# Reshaping a minibinder against a Sphingomonas polyketide cyclase

A phenylalanine juts from a helix of this Sphingomonas polyketide cyclase, amid methionines and near several hydrophobic loop residues. A 77-residue minibinder is modelled against this site. Every structure and change in affinity described here is computed, and nothing has been measured.

Target sequence: MDTDQPPATPTWYDFRAVGPDFIETAPTRYVVTSTIAAPRQAVWDAFCDPESWPHWFPNVERVVHEGAPGIGMIRKSWVAGCVHDETMVIWDAPHAWGYIINRATQPLAAAQLELTTFDALPDGGTRVTWTLACEPLDGLTFLSADMDFPTFLKAMLDEAMGGLRRYLAGKACTQ

Starting binder: MTEEEKEELRRIIRQNIKDIDELLEEVKVPELKRFFQKLKKVFEKSSPDDEIVNLMLGYILRILKDMLKRMLKRMRQ

Predicted starting complex, target first:
Amino acid sequence: MDTDQPPATPTWYDFRAVGPDFIETAPTRYVVTSTIAAPRQAVWDAFCDPESWPHWFPNVERVVHEGAPGIGMIRKSWVAGCVHDETMVIWDAPHAWGYIINRATQPLAAAQLELTTFDALPDGGTRVTWTLACEPLDGLTFLSADMDFPTFLKAMLDEAMGGLRRYLAGKACTQ
Amino acid sequence: MTEEEKEELRRIIRQNIKDIDELLEEVKVPELKRFFQKLKKVFEKSSPDDEIVNLMLGYILRILKDMLKRMLKRMRQ
């Protein structure tokens, strides 16, 4: 007899709403940097294209935008079975792209703002910097003390930039 | 939390530790290897009663496993 388990229902975790100043006022901040051999505008365009993400960012299954591009746009993302509901609060094309998390199906933090900045390099490539600012949940503070969380974020960013380089190369071939 | 839910969480923690041990055999980058070693220690110290901690740790591990699997697949092509 197969187990007659009820369907899994995800638990949603609400995040405290914060503004763009949270990037500076958050009690915790992780910063990681990578590079990609692609022009800054191409990198920016990919970040702003919700249908591109599953092709290049690790574990992204789907991204959906609601509303006009820019500050106030709602972004939903499905990442490794976690659903995020986000509001864009930083939009300085093609330099800075950032959101806060409204709610998610994983207990990431009490409040969280993620910022990505793009700097053109002299060789025509782009330096991409990912800043994750958060207020940790009480139960998760030991993770900051005991884990090198920037190493995890760096690994994700490096893999994402490699994937984006390949995606952009493939897209140019197929126009 | 019921005793059945606690037993399931204990099983999940043991499986995550075993998965990390297997990944450590494959990881060659020293910084990432150290990260997995720290992650293993956190799982070994975690309580099954600490559901939020175990969910977050499991999520991090799931992302890393899938990322490494994709990297290995690309190398074979």
């Amino acid at each position: 007899m197969d187990t007659d388990q009820p369907p899994a229902t995800p638990t949603w975790y609400d995040f405290r709403a914060v503004g763009p100043d949270f990037i500076e006022t958050a009690p915790t901040r992780y910063v990681v940097t990578s590079t990609i051999a692609a022009p800054r505008q191409a990198v920016w365009d990919a970040f702003c294209d919700p249908e591109s993400w599953p092709h290049w960012f690790p574990n992204v299954e789907r991204v959906v935008h609601e509303g006009a591009p820019g500050i106030g746009m709602i972004r939903k993302s499905w990442v490794a079975g976690c659903v995020h509901d986000e509001t864009m609060v930083i939009w300085d094309a093609p330099h800075a792209w950032g959101y806060i998390i409204n709610r998610a199906t994983q207990p990431l933090a009490a409040a969280q703002l993620e910022l990505t900045t793009f700097d053109a390099l002299p060789d025509g490539g782009t330096r991409v910097t990912w800043t994750l600012a958060c207020e940790p949940l009480d139960g998760l503070t030991f993770l900051s003390a005991d884990m090198d969380f920037p190493t995890f974020l760096k690994a994700m960013l490096d893999e994402a930039m490699g994937g984006l380089r390949r995606y952009l190369a493939g897209k140019a071939c197929t126009q | 939390m019921t005793e059945e839910e606690k037993e399931e969480l204990r099983r999940i923690i043991r499986q995550n530790i075993k998965d990390i041990d297997e990944l450590l055999e494959e990881v060659k980058v020293p910084e990432l290897k150290r990260f997995f070693q720290k992650l293993k220690k956190v799982f070994e110290k975690s309580s099954p009663d600490d559901e939020i901690v175990n969910l977050m740790l499991g999520y991090i591990l799931r992302i890393l496993k899938d990322m490494l699997k994709r990297m290995l697949k690309r190398m074979r092509q």

The phenylalanine is target F152, met by F35 from the binder's second helix and I60, I63 and L64 from its third. Each variant makes its swaps in the current lead, the best binder so far, and is compared with it.

## L64V + M67R

L64V + M67R is expected to reduce affinity sharply. In the starting binder, L64 rests against target F152, and M67 against target P58, A155, M156 and E159. The variant has no reliable placement. Shortening one side chain and charging the other may both disturb this largely nonpolar patch.

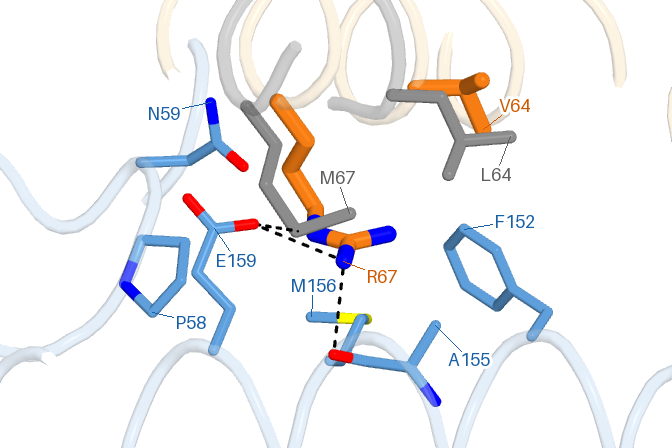
L64V and M67R near target F152, A155 and M156, with old side chains gray, new ones orange and target residues blue. Each close-up shows one of several predicted models, with close polar atoms joined by dashes; the text counts only contacts that most of the models share.

## I52N + D66R

Affinity is expected to rise with I52N + D66R, which becomes the current lead. Binder D66 hydrogen-bonds to target N59, whereas arginine reaches A80 and forms salt bridges with D4 and E61, plausibly suiting this acidic neighborhood. Binder N52 keeps target P107 and trades L140 for L137. Either swap could contribute.

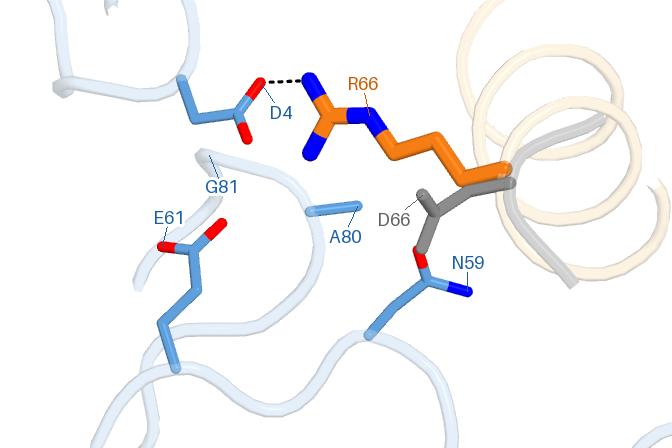
D66R beside target D4, N59, E61 and A80.

## L32A + R66S

L32A + R66S is expected to reduce affinity greatly. Serine hydrogen-bonds to target N59 but cannot reach the acidic residues. In the second helix, alanine gives up L32's faint contact with target T151 and A155. Losing the salt bridges is a likely cost.

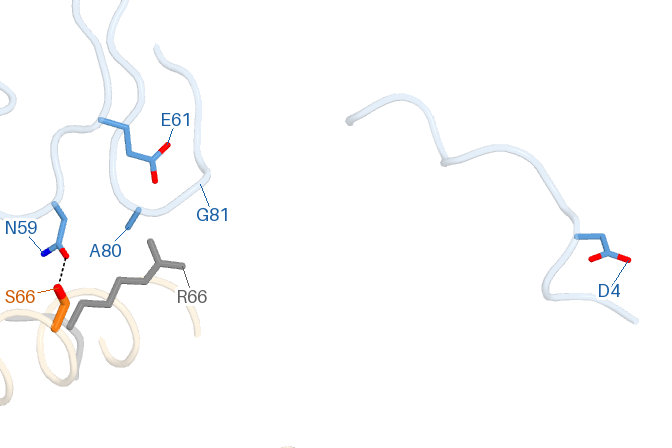
R66S with target D4, N59 and E61.

## L55M + R74K

A large reduction in affinity is expected from L55M + R74K. Methionine keeps target P107 and adds Y13, but loses the backbone hydrogen bond to Q106. Lysine retains the salt bridge to target E159 without arginine's packing against R166, and binder M71 leaves E159. These modest changes do not clearly explain so large a drop.

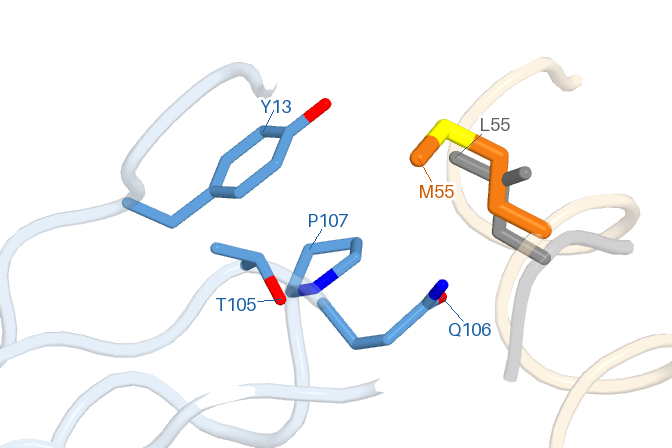
L55M near target Y13, Q106 and P107.

## K38I + L55Y

Together, K38I + L55Y are expected to reduce affinity severely. In the current lead, K38 lies against target M147 and L55 against P107. The variant cannot be placed with confidence, so crowding by the tyrosine ring is only a guess.

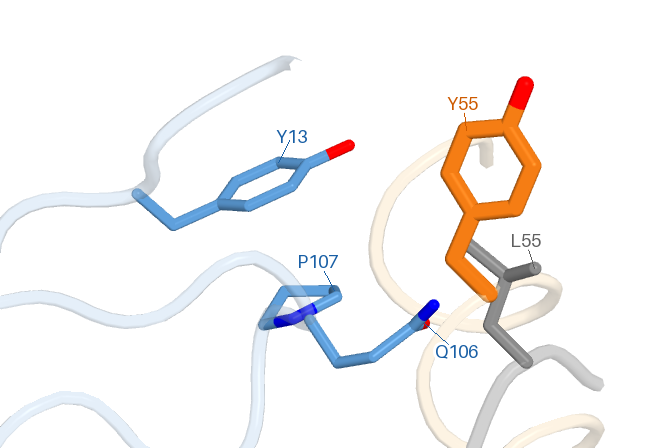
L55Y near target Y13, Q106 and P107.

## Y59Q + M67Y

Y59Q + M67Y is also expected to reduce affinity steeply, and its binding mode is uncertain. Binder Y59 normally hydrogen-bonds to the backbone of target V79 while nestling among A80, C82, Q106 and L108. Glutamine lacks that broad ring, and a rigid tyrosine may fit poorly where flexible M67 meets the target helix.

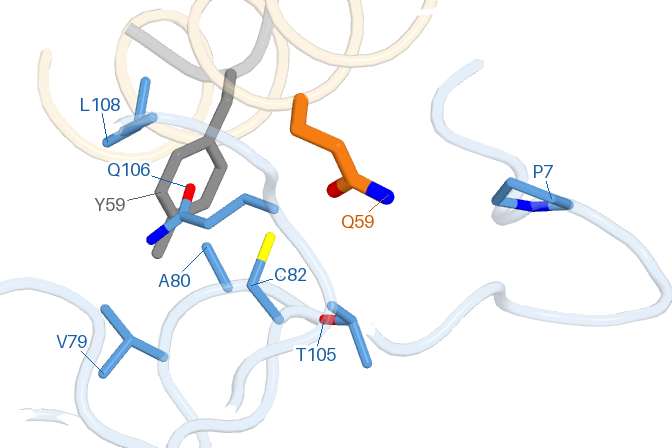
Y59Q among target V79, A80, C82, Q106 and L108.

## V42K + V53A

V42K + V53A is expected to enhance affinity greatly and is carried forward. Lysine preserves valine's contact with target F142, extends along M147 and forms a salt bridge with D146. Alanine keeps F142 but releases L140, while binder M56 gains target F149. Longer reach at 42 and less bulk at 53 may let the helices settle more closely.

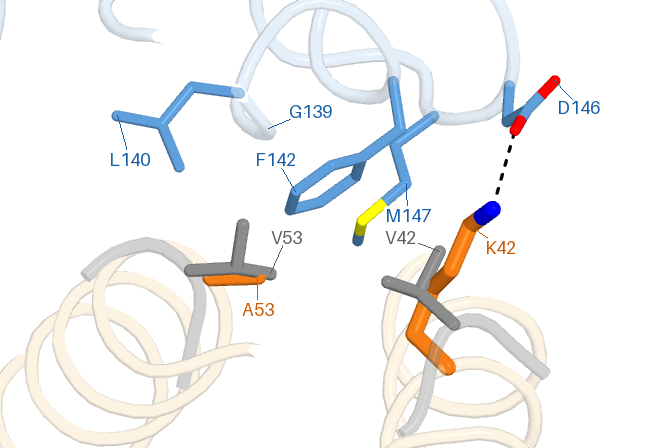
V42K and V53A around target L140, F142, D146 and M147.

## K38Y + R66I

With K38Y + R66I, affinity is expected to fall a long way. Tyrosine trades target M147 for F142 and a hydrogen bond to D146. Isoleucine retains N59 but loses A80 and the E61 salt bridge, again suggesting that arginine's reach and charge matter.

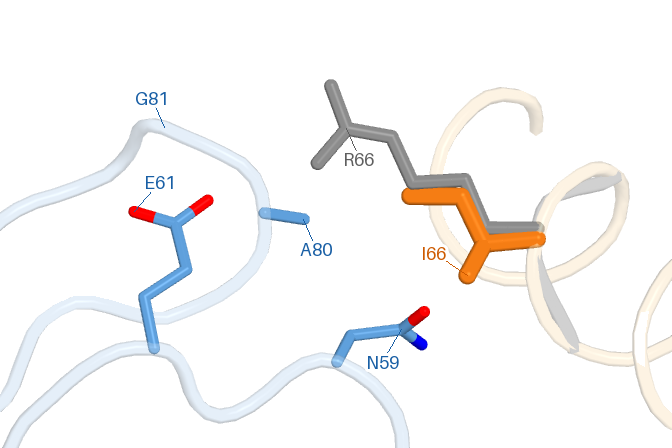
R66I beside target N59, E61 and A80.

## L55Q + I60E

L55Q + I60E is expected to reduce affinity drastically. Binder I60 sits against target F149 and F152, where a buried carboxylate would probably be costly. Glutamine also puts a polar group beside target P107. No dependable pose emerges to test either explanation.

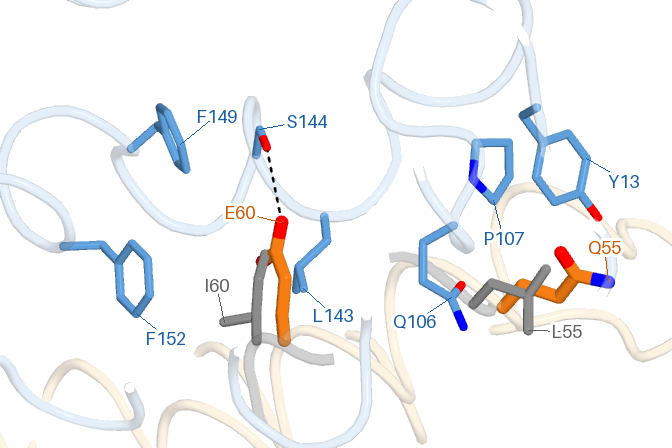
L55Q and I60E near target P107, F149 and F152.

## F35Y + L55Y

The expected effect of F35Y + L55Y is a large reduction in affinity. Y35 gains a hydrogen bond to the backbone of target M147 but loses D148 and T151. Y55 lies against target Q106 instead of P107. The new bond apparently cannot offset the altered packing.

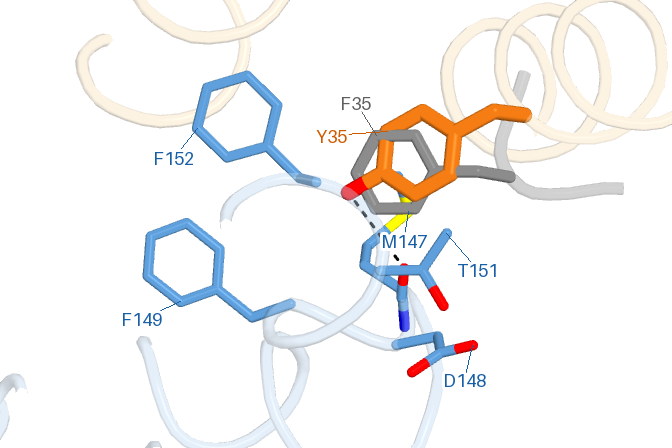
F35Y among target M147, D148, T151 and F152.

## L55H + R66L

L55H + R66L is expected to reduce affinity. Histidine stays on target P107 but loses the backbone hydrogen bond to Q106. Leucine preserves arginine's contacts with target N59 and A80, yet cannot pair with E61, so packing alone seems insufficient here.

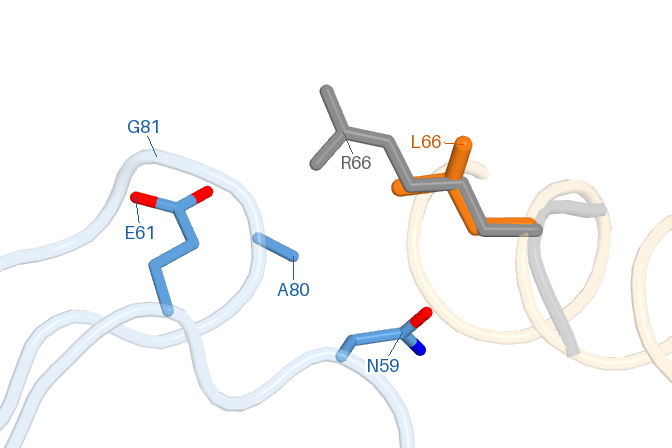
R66L with target N59, E61 and A80.

## L57F + R62W

Affinity is expected to drop heavily with L57F + R62W. Binder L57 touches target F142, and R62 hydrogen-bonds to the backbone of A80. Two bulky rings could disrupt both contacts, though the variant's position is too uncertain to tell.

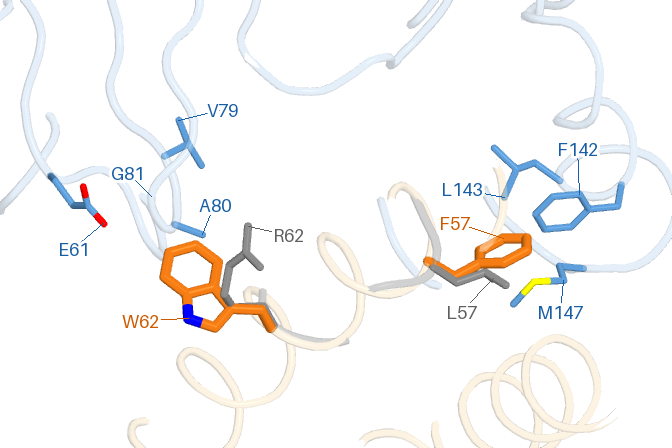
L57F and R62W near target F142 and A80, with the variant laid onto the earlier design's pose.

## F36H + G58E

F36H + G58E is expected to enhance affinity, making it the current lead. Neither residue at 36 holds a lasting target contact, and E58 only grazes target Q106. Elsewhere, binder F35 gains target F149, and K42 exchanges its D146 salt bridge for a hydrogen bond to T141. The benefit may be indirect, since glutamate favors a helix more than glycine does.

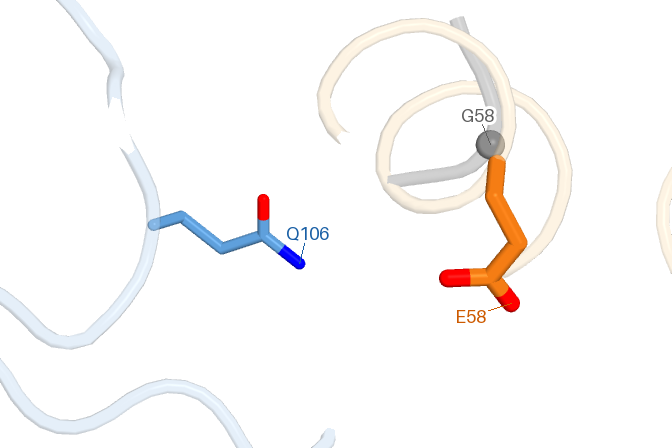
G58E beside target Q106.

## K42R + M71Q

K42R + M71Q is expected to leave affinity about the same and is not kept. Arginine holds target F142 but loses T141 and M147, and glutamine gives up M71's contact with E159. Binder R70 may compensate by bonding to target N59 and E159.

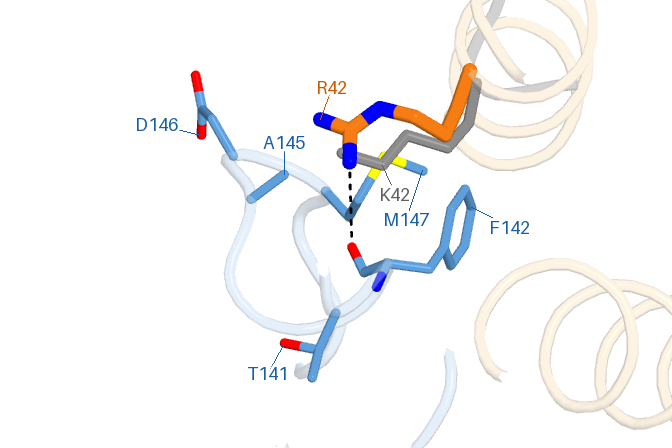
K42R near target T141, F142 and M147.

## F35N + E58T

A reduction in affinity is expected for F35N + E58T. Asparagine touches target D148 and T151 but abandons M147, F149 and F152, probably leaving that hydrophobic cluster poorly covered. Threonine loses the light contact with target Q106 and is less suited to a helix.

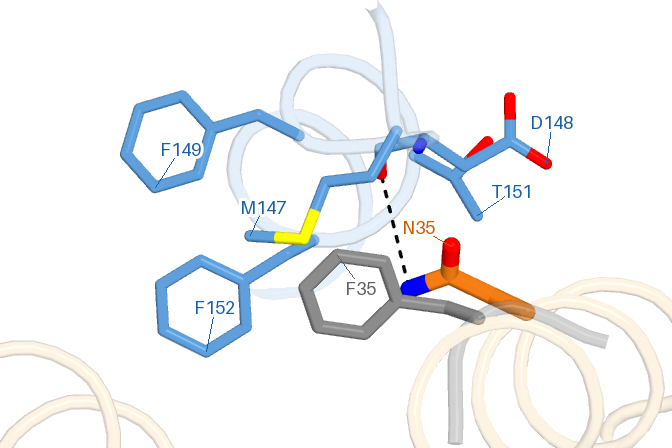
F35N among target M147, D148, F149 and F152.

## K42R + L55M

Little change in affinity is expected from K42R + L55M, so the current lead stands. Arginine again retains only target F142, while methionine keeps P107, adds Y13 and makes a backbone hydrogen bond to Q106. This tolerance casts suspicion on R74K in the earlier L55M pairing, although the surrounding binder has since changed.

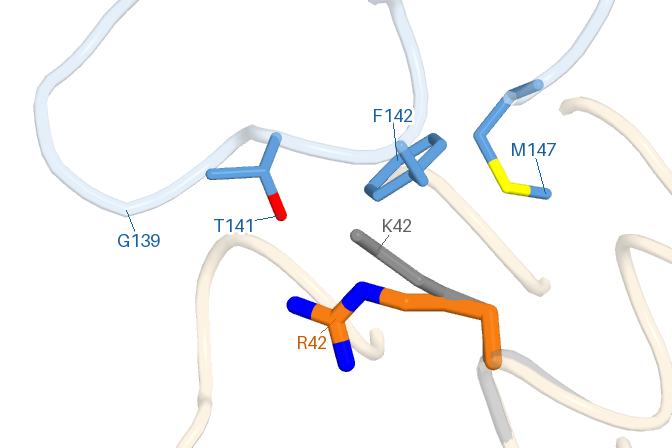
K42R beside target T141, F142 and M147.

## L64I + R70Y

L64I + R70Y is expected to have no appreciable effect on affinity and is set aside. Isoleucine meets target F152 more fully than leucine does. Position 70 shifts from brushing target P58 and N59 to brushing E159 and R166, suggesting a peripheral role.

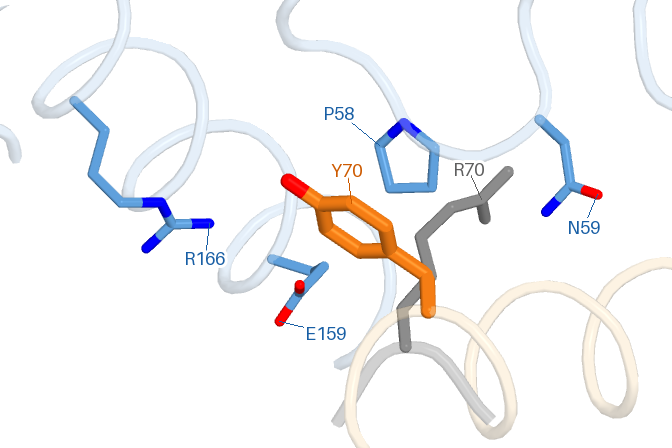
R70Y near target P58, N59, E159 and R166.

## K38I + K42I

Affinity is expected to hold roughly steady with K38I + K42I, which is not adopted. I38 loses lysine's hydrogen bond to the backbone of target D146. I42 loses the bond to T141 but covers F142, D146 and M147. Positive charge thus seems dispensable at both positions, and L55Y becomes the likelier culprit in K38I + L55Y.

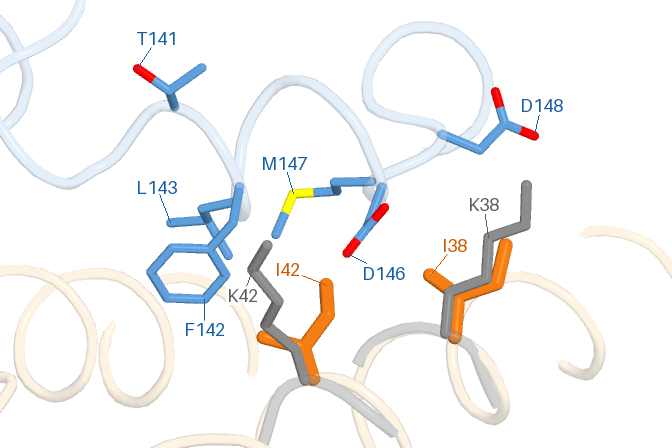
K38I and K42I around target T141, F142, D146 and M147.

## What this target wants from a binder

The best design carries F36H + V42K + I52N + V53A + G58E + D66R and is expected to have much higher affinity than the starting binder, with a confidently modelled interface.

Final binder: MTEEEKEELRRIIRQNIKDIDELLEEVKVPELKRFHQKLKKKFEKSSPDDENANLMLEYILRILKRMLKRMLKRMRQ

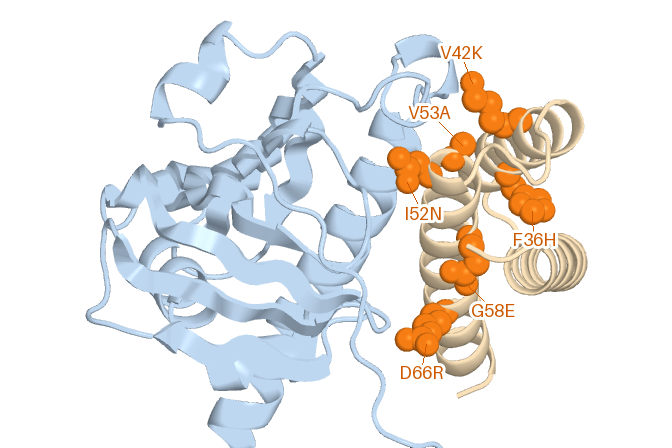
The final complex, with the target pale blue, the binder pale orange and side chains that differ from the start as orange spheres.

Because the swaps come in pairs, preferences at single positions are inferences. The predictions favor a hydrophobic center, with binder F35, M56, I60 and I63 covering the target patch around F142, M147, F149 and F152. Beside it, they favor Y59's ring and hydroxyl near target V79, flexible M67 against A155 and M156, and leucine or methionine at 55 against P107.

Around the rim, they favor binder R62 at the backbone of target A80, R66 paired with E61, and R74 paired with E159. Position 42 accepts lysine, arginine or isoleucine against target F142, alongside a small alanine at 53. Helix-friendly glutamate appears to suit 58.

The predictions argue against added charge or polarity at binder positions 35, 60 and 67, rings at 55, loss of the ring at 59, and short or uncharged side chains at 66.